The target is the Peptidase S74 domain-containing protein from Enterococcus rivorum.

Target sequence: MNIEYGIFDAKGFTKHPTIGFDKEYIALEDLLNVDHLSITLDDILRDIKLVEDKHSLIQKIGSERSLAEITENQVTIYDLFEDMVDEEDVYPLVILSLEQFKTIVLNWKQKREELIKLIDND

Starting nanobody binder, numbered sequentially along its chain: QVQLVESGGGSVQAGGSLRLSCAASGQTSNILNYGWFRQAPGKEREGVAALTYSGRTTYYADSVKGRFTVSLDNAKNTVYLQMNSLKPEDTALYYCAAGRGLPYRLPIEEAYKYWGQGTQVTVSA

The predicted pose of the binder on its target:
């Protein structure tokens, strides 16, 4: 898994931090670019903690198209639009350990805060 | 396999309003996102507004926020751009675009596979 951090800079639009992944992880990329979503990275971390602390067996959180199912054994991220698109356009299933998913989200949260500071100082 | 046809362009005075329409036909199940772009003479084409097919996520260029509104009628497969408080700098050829790009990329052309031929908007001082 290769992770690329960046700044989305489209002429005439407000800049924002981005996270990119290899093609097989596009559902994870869709989930974690939160600047355009109703969820935040803190919402995801809260759900992880509920599962880690055994207050919940499963938590579900997602974008419009990608849904994460968070359990102590694994996190699965899948395409809610599987039945709406051609098979070649379906997002591949993403399977991570809970620890891997938590590490990705924490590292992205820290990096996102750093990139916001760079955007504000530009 | 998707065709986009823009309409509603024309000439108006500064401060006026226009409503652009873009009718999508063909295999419209292939569309998850719509965008509006514009190209003024001697300039590069730039993003104006975009939305997801659910209408829950919208984008506006800073220069049009508060003046332009993008909306979608899924029953008619038609996207609209309501342009209020028009300025001479809004003069451009306006293009409709449709595609499947990730939502965070909707301000850029790479998010879109299908493009209309454009409709002219001219705003006089």
């Amino acid at each position: 898994m290769n992770i690329e951090y960046g700044i989305f800079d489209a002429k005439g639009f407000t800049k924002h931090p981005t996270i990119g992944f290899d093609k097989e992880y596009i559902a994870l990329e869709d989930l974690l670019n939160v600047d355009h979503l109703s969820i935040t990275l803190d919402d995801i971390l809260r759900d992880i903690k509920l599962v880690e602390d055994k207050h919940s067996l499963i938590q579900k959180i997602g974008s419009e198209r990608s849904l994460a199912e968070i359990t102590e054994n694994q996190v699965t991220i899948y395409d809610l639009f599987e039945d709406m698109v051609d098979e070649e356009d379906v997002y591949p299933l993403v399977i991570l350990s809970l620890e891997q998913f938590k590490t990705i989200v924490l590292n992205w949260k820290q990096k996102r805060e750093e990139l916001i500071k760079l955007i504000d100082n530009d | 396999q998707v065709q986009l046809v823009e309409s509603g362009g024309g000439s108006v005075q500064a401060g006026g309003s226009l409503r652009l329409s873009c009718a999508a036909s063909g295999q419209t199940s292939n569309i998850l996102n719509y965008g509006w772009f514009r190209q003024a003479p001697g300039k590069e084409r730039e993003g104006v507004a975009a939305l997801t097919y659910s209408g829950r996520t919208t984008y506006y260029a800073d220069s049009v926020k508060g003046r332009f509104t993008v909306s979608l009628d899924n029953a008619k497969n038609t996207v609209y751009l309501q342009m209020n408080s028009l300025k001479p700098e809004d003069t451009a050829l306006y293009y409709c675009a449709a595609g499947r790009g990730l939502p965070y990329r909707l301000p850029i052309e790479e998010a879109y596979k299908y493009w209309g031929q454009g409709t002219q908007v001219t705003v006089s001082a």

Every structure and every effect on binding described here is a computed prediction, not a measurement.

## Trial 1: Position 53

What happens when the binder's CDR2 loop takes the mutation Tyr53 to Asn?

Prediction: The variant is expected to be a weaker binder than the starting design, which remains the running best. Tyr53 rests against the target's Phe81 and Met84, whereas the Asn variant cannot be placed reliably on the target. A short polar amide is probably a poor substitute for an aromatic ring on this hydrophobic patch.

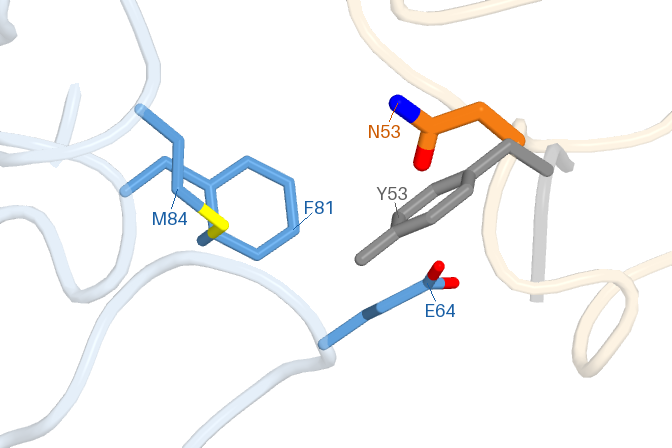
Tyr53 to Asn, with the old side chain in gray, the new one in orange, and target residues Glu64, Phe81 and Met84 in blue. Dashes in these pictures mark polar contacts in a single prediction; the text goes by what most predictions agree on, which may be fewer bonds.

## Trial 2: Position 100

How does the binder fare with Arg100 to Leu in CDR3?

Prediction: This mutation is predicted to improve binding greatly, and it enters the running best. Arg100 lies against the target's Asp89 and forms a salt bridge with it; Leu keeps the contact without the charge. The bridge may be worth less than the cost of immobilizing and partly desolvating a long, charged side chain.

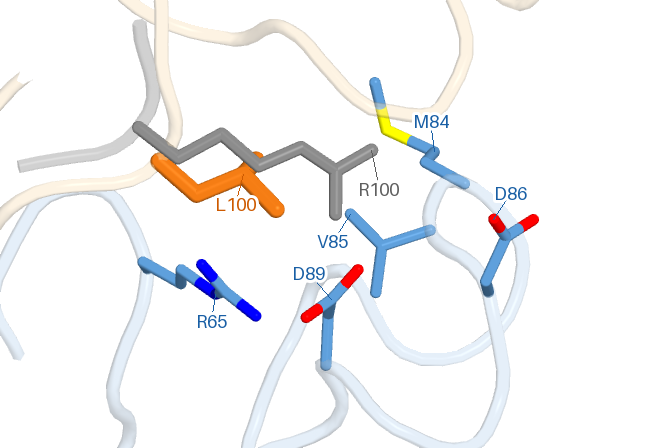
Arg100 to Leu, with the target's Arg65, Val85, Asp86 and Asp89.

## Trial 3: Position 108

What is the effect of Ile108 to Tyr, further along the binder's CDR3?

Prediction: The variant is far inferior to the running best by the score. Ile108 contacts the target's Phe8. Tyr does too, and it also reaches target Ala10 and hydrogen bonds to the backbone of Asp9 and Ala10. However, binder Tyr104 loses contact with target Phe8 and His16, suggesting that the bulky ring makes its new contacts at the expense of the loop's fit.

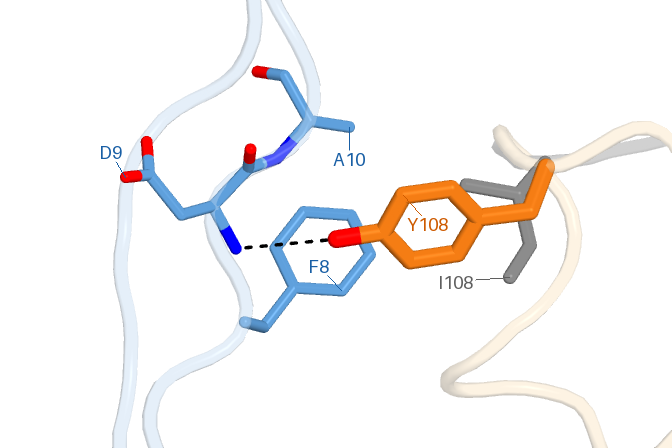
Ile108 to Tyr, with the target's Phe8, Asp9 and Ala10.

## Trial 4: Position 57

What follows from Thr57 to Ser in the binder's CDR2?

Prediction: This design is predicted to bind more weakly than the running best. Thr57 grazes the target's His36 and Glu64, while Ser grazes only His36, and binder Tyr104 no longer meets target Phe8. Threonine's methyl group may help seat CDR2, though such faint contacts explain little.

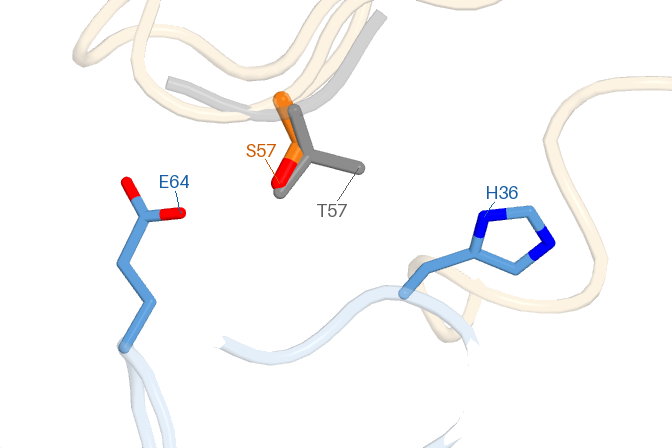
Thr57 to Ser, with the target's His36 and Glu64.

## Trial 5: Position 30

How does Asn30 to Leu in CDR1 affect the binder?

Prediction: It is predicted to impair binding severely and is not kept. Asn30 only brushes the target's Asp86 and Asp89, whereas Leu settles on target Phe81 and Met84, and the binder shifts. New contacts appear, including a salt bridge from binder Arg105 to target Glu29. But binder Thr52 and Ser54 lose hydrogen bonds to target Glu64, and binder Tyr53 leaves Phe81, losses that may outweigh the gains.

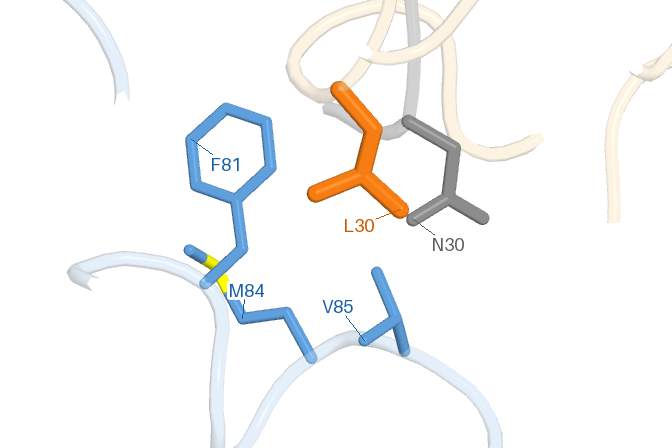
Asn30 to Leu, with the old binder laid onto the new pose beside the target's Phe81, Met84 and Val85.

## Trial 6: Positions 32 and 100

What if the binder takes both Leu32 to Gly in CDR1 and Leu100 to Glu in CDR3?

Prediction: A much weaker binder than the running best is expected. Leu32 nestles against the target's Arg65, Phe81 and Val85, and Leu100 against its Asp89; the variant has no dependable binding arrangement. Gly removes a hydrophobic side chain, and Glu would put a negative charge beside Asp89. Either or both could be responsible.

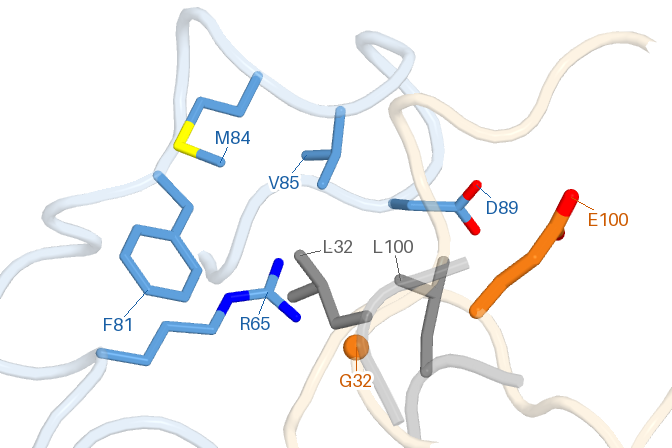
Leu32 to Gly and Leu100 to Glu, laid onto the earlier design's pose, with the target's Arg65, Phe81, Val85 and Asp89.

## Trial 7: Positions 52 and 102

How does the binder respond to Thr52 to Ser in CDR2 together with Leu102 to Ala in CDR3?

Prediction: By the score, the pair is far inferior to the running best. Ser52 preserves the hydrogen bond to target Glu64. Leu102 fits against the target's Ile26, Glu29, Asp30 and Tyr91, but Ala scarcely reaches Asp30 and Tyr91, and binder Tyr104 loses its packing with target Phe8, His16 and Thr18. Shortening Leu102 is the likelier cause, although the mutations are not tested separately.

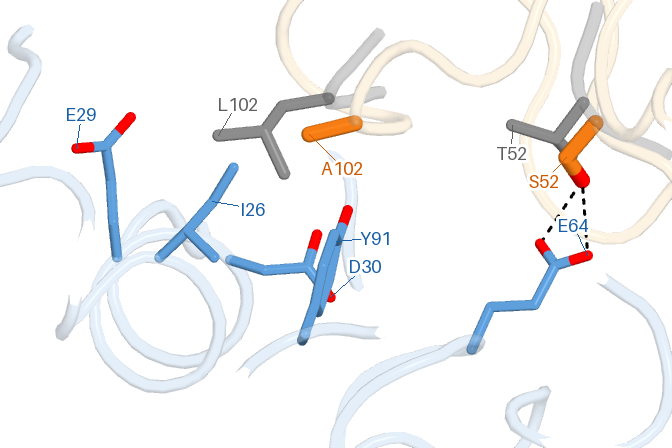
Thr52 to Ser and Leu102 to Ala, with the target's Ile26, Glu29, Asp30, Glu64 and Tyr91.

## Trial 8: Position 59

What does Tyr59 to Gly do in the binder's CDR2?

Prediction: The variant is predicted to bind far more weakly than the running best. Tyr59 leans on the target's His36, and with Gly the binder's placement becomes uncertain. Losing the ring and loosening the backbone could both contribute.

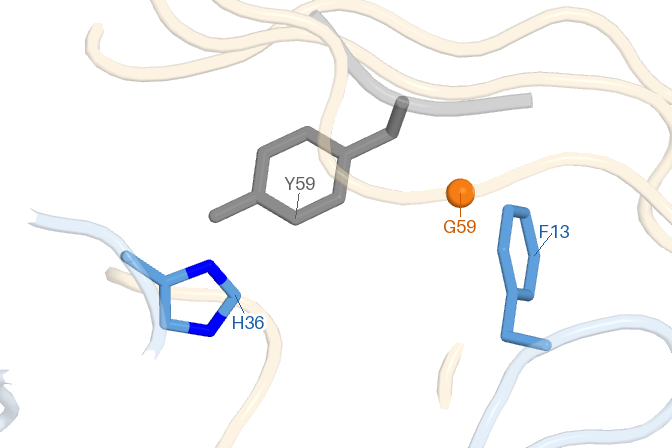
Tyr59 to Gly, with the target's Phe13 and His36.

## Trial 9: Position 108

What comes of Ile108 to Ala in the binder's CDR3?

Prediction: The result is superior by the score and becomes the running best. Ala still touches the target's Phe8, although binder Tyr59 loses contact with target His36, and binder Tyr104 with Phe8. The contacts alone do not explain the gain. Taken with the Tyr variant, the outcome suggests that a small side chain fits this position more easily.

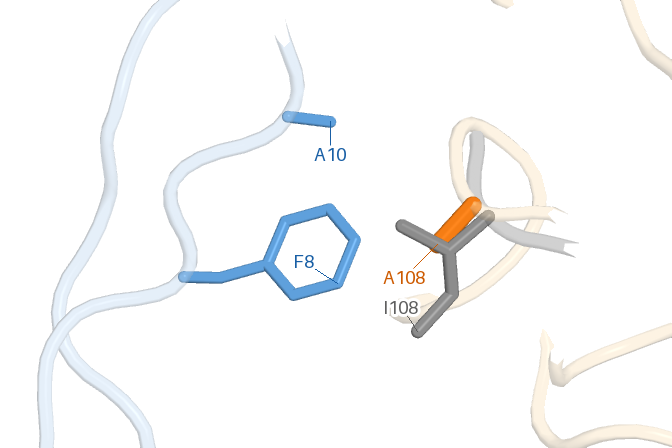
Ile108 to Ala, with the target's Phe8 and Ala10.

## Trial 10: Positions 34 and 105

What happens when the binder combines Tyr34 to Arg in CDR1 with Arg105 to Tyr in CDR3?

Prediction: The design is predicted to bind more tightly, and both mutations join the running best. Neither residue at position 34 contacts the target consistently. Tyr105, like Arg before it, sits against target Phe8, where pairing aromatic rings may be favorable. Binder Asp62 also gains packing with target Gly12, and binder Tyr104 a backbone hydrogen bond to target His16. Neither mutation can be credited alone.

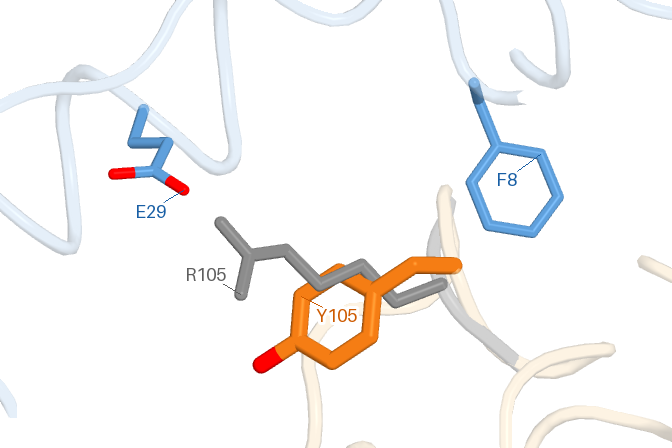
Arg105 to Tyr, with the target's Phe8 and Glu29.

## Trial 11: Positions 103 and 107

How do Pro103 to Leu and Pro107 to Gln, both in CDR3, affect the binder?

Prediction: Together they are predicted to impair binding greatly, so the running best stands. Pro103 contacts the target's His36, whereas Leu meets its Glu64 instead. Gln107 keeps proline's contacts with target Phe8 and Phe13 and adds a hydrogen bond to His36, while binder Tyr59 comes away from Phe13. Because proline restricts the backbone, one or both prolines may hold the loop in a suitable shape.

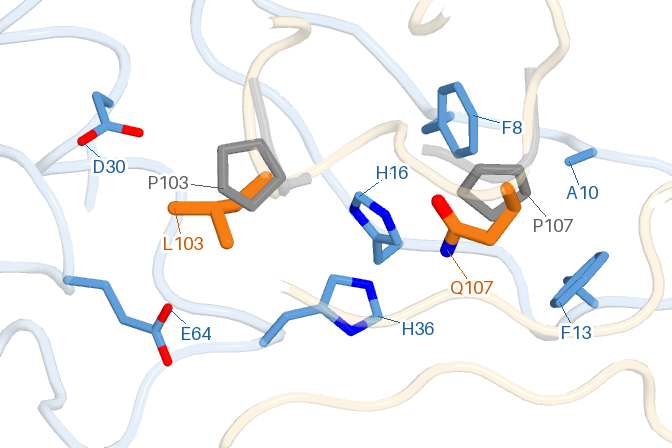
Pro103 to Leu and Pro107 to Gln, with the target's Phe8, Phe13, His36 and Glu64.

## Trial 12: Positions 100 and 105

What results from Leu100 to Ile plus Tyr105 to Trp in the binder's CDR3?

Prediction: This variant is expected to be a weaker binder than the running best. Ile100 still meets target Asp89, and Trp105 still meets target Phe8. Yet binder Asp62 loses its packing with target Gly12, and binder Tyr104 its backbone hydrogen bond to target His16. Different branching or a larger ring may nudge the loop, but their effects cannot be separated.

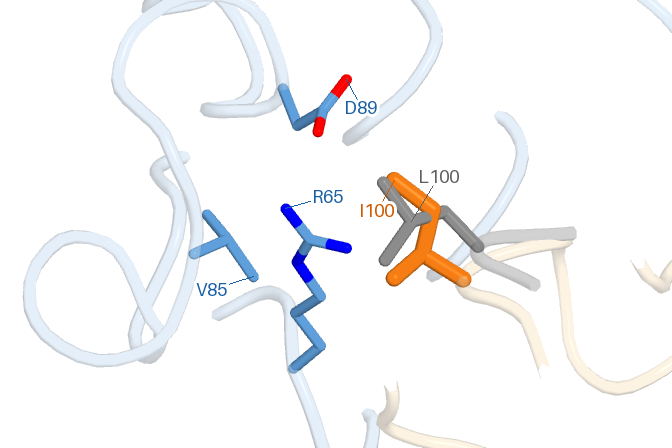
Leu100 to Ile, with the target's Arg65, Val85 and Asp89.

## Trial 13: Position 107

How does the binder fare with Pro107 to Tyr in CDR3?

Prediction: It is inferior to the running best by the score. Tyr retains proline's contacts with the target's Phe8 and Phe13 and extends to its Ala10, but binder Tyr59 loses touch with Phe13. The added surface apparently does not make up for proline's compact, rigid fit.

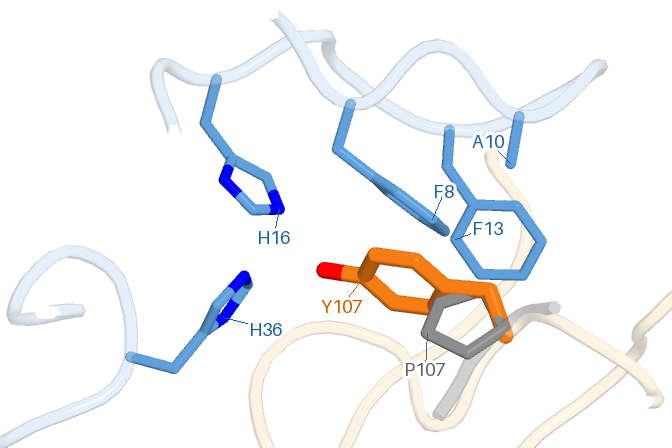
Pro107 to Tyr, with the target's Phe8, Ala10 and Phe13.

## Trial 14: Position 100

What is the effect of Leu100 to Lys in the binder's CDR3?

Prediction: The mutation is predicted to impair binding, and Leu stays. Lys keeps the contact with target Asp89 and adds a salt bridge, while binder Ser29 parts from target Val85 and binder Tyr59 from target Phe13. Both Arg and Lys pair with Asp89 and both trail Leu, which suggests that nonpolar packing suits this site better than charge pairing.

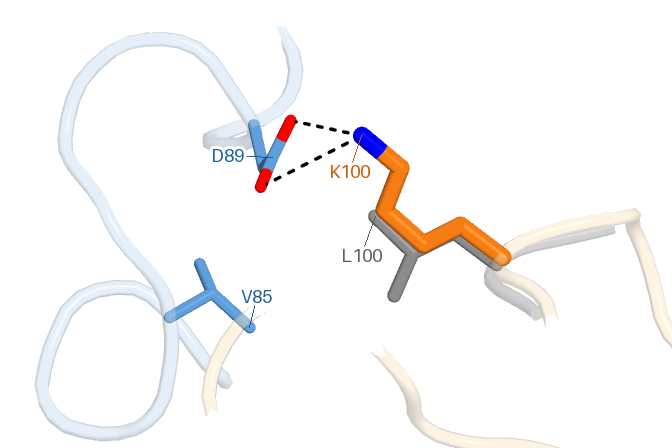
Leu100 to Lys, with the target's Val85 and Asp89.

## Trial 15: Position 29

What follows from Ser29 to Thr in the binder's CDR1?

Prediction: Binding is predicted to be about the same, and the running best keeps Ser. Both residues touch the target's Val85 and hydrogen bond to its Asp86. Each offers a hydroxyl, and the extra methyl group seems to matter little.

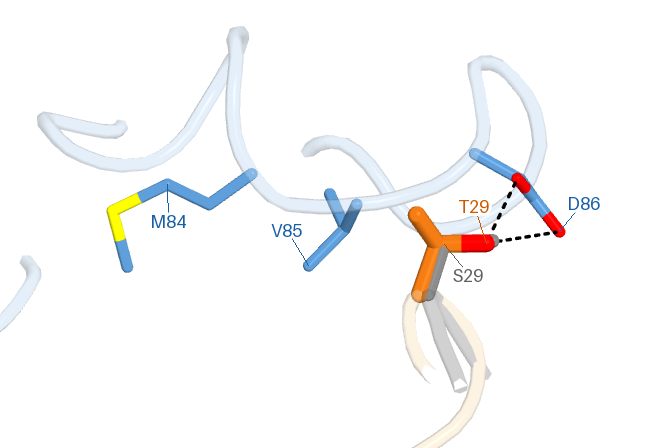
Ser29 to Thr, with the target's Met84, Val85 and Asp86.

## Trial 16: Positions 104 and 107

What if the binder's CDR3 takes both Tyr104 to Ser and Pro107 to Val?

Prediction: The design is predicted to bind more weakly than the running best. Tyr104 spans the target's His16, Thr18, Glu29 and Asn33 and hydrogen bonds to Glu29. Ser retains only the Asn33 contact and the backbone hydrogen bond to His16. Val107 keeps proline's contacts with target Phe8 and Phe13, while binder Tyr105 picks up Thr18 and binder Tyr59 leaves Phe13. The missing aromatic ring, the missing proline or both may account for the decline.

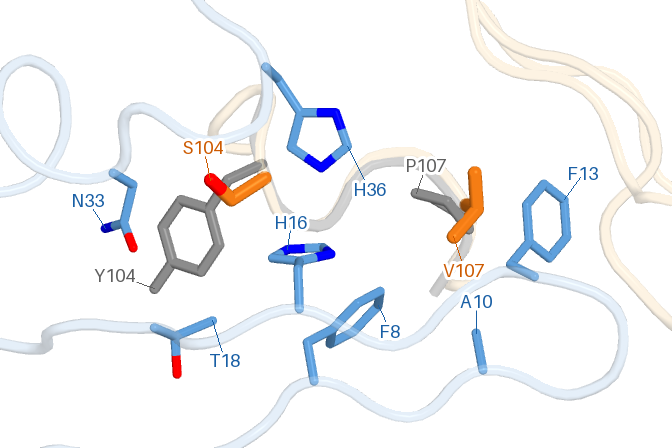
Tyr104 to Ser and Pro107 to Val, with the target's Phe8, Phe13, His16, Thr18 and Asn33.

## Trial 17: Positions 100 and 102

How does the binder respond to Leu100 to Tyr with Leu102 to Val in CDR3?

Prediction: It is expected to be a far weaker binder than the running best. Tyr100 reaches target Val85 as well as Asp89, while Val102 keeps target Ile26 and Asp30 but loses Glu29 and Tyr91. Binder Lys113 gains salt bridges to target Glu88 and Asp89, but binder Ser29 loses target Val85 and Asp86, and binder Tyr59 loses target Phe13. Tyr may be too bulky, Val too short, or both.

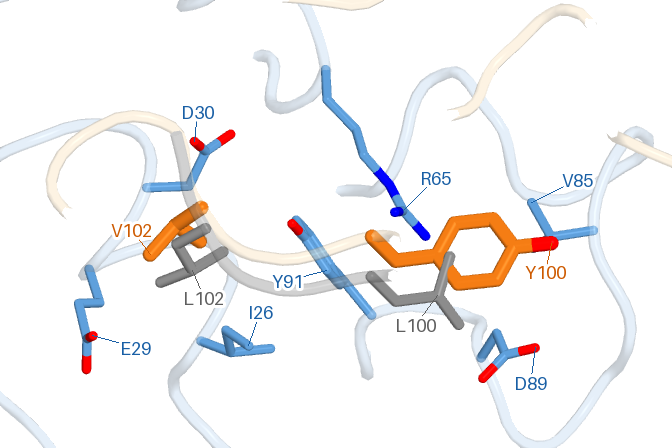
Leu100 to Tyr and Leu102 to Val, with the target's Ile26, Glu29, Asp30, Val85, Asp89 and Tyr91.

## Trial 18: Position 30

What does Asn30 to Thr do in the binder's CDR1?

Prediction: It is predicted to impair binding sharply, leaving the running best unchanged. Asn30 makes only glancing contact with the target's Asp86 and Asp89, yet no trustworthy pose emerges with Thr. These contacts do not explain so large an effect. Since Leu also fares badly here, Asn may support the shape of CDR1.

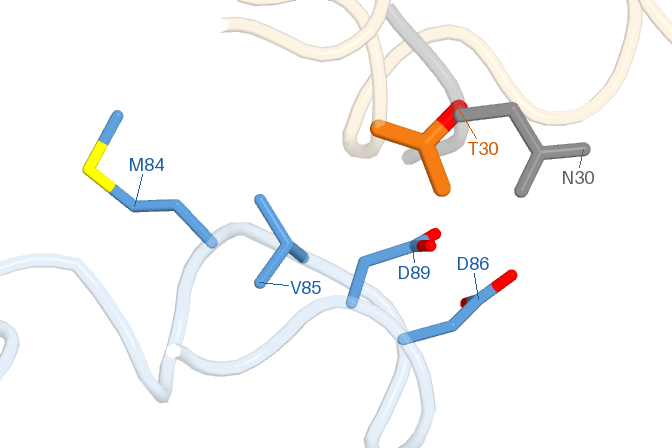
Asn30 to Thr, laid onto the earlier design's pose, with the target's Met84, Val85, Asp86 and Asp89.

## The overall best design

The best design comes from trial 10 and carries Tyr34 to Arg, Arg100 to Leu, Arg105 to Tyr and Ile108 to Ala. It is predicted to bind far more tightly than the starting design, and its interface is modelled with confidence.

Final sequence: QVQLVESGGGSVQAGGSLRLSCAASGQTSNILNRGWFRQAPGKEREGVAALTYSGRTTYYADSVKGRFTVSLDNAKNTVYLQMNSLKPEDTALYYCAAGLGLPYYLPAEEAYKYWGQGTQVTVSA

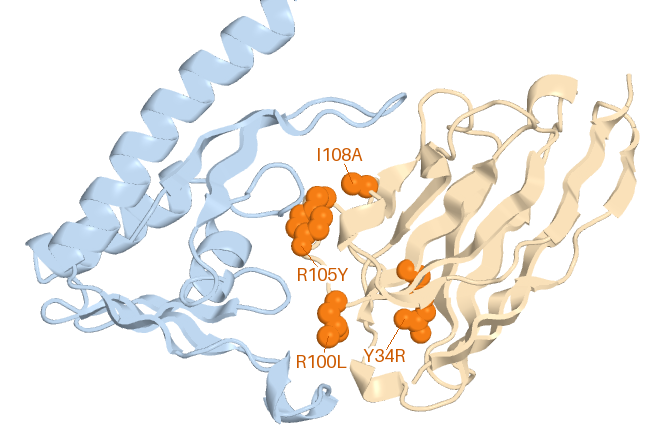
The whole final complex, with the target in pale blue, the binder in pale orange and the side chains that differ from the start as orange spheres.

## What this target wants from a binder

The predictions favor a closely fitting, largely nonpolar contact surface on CDR3. Single mutations support Leu100 against target Asp89, compact Pro107 against target Phe8 and Phe13, and small Ala108 beside Phe8. Paired mutations point, less certainly, to Leu102 reaching across target Ile26, Glu29, Asp30 and Tyr91, and to Pro103 at target His36. They also suggest Tyr104 for packing and hydrogen bonding around target His16 and Glu29, and Tyr105 at Phe8, whose benefit cannot be separated from that of binder Arg34.

In the binder's other loops, the predictions favor aromatic Tyr53 and Tyr59, which end up against target Met84 and Phe13 respectively, along with Asn30 and Thr57. The best model also keeps hydrophobic Leu32 against target Arg65, Phe81 and Val85. Small hydroxyl-bearing residues supply hydrogen bonds, from binder Thr52 and Ser54 to target Glu64 and from binder position 29, where Ser or Thr serves, to target Asp86.

The predictions argue against a charge at binder position 100, a bulky ring at 107 or 108, replacing Asn30, and trimming the large side chains that rest on the target. An added salt bridge or hydrogen bond is no assurance of tighter predicted binding, especially when contacts elsewhere are lost with it.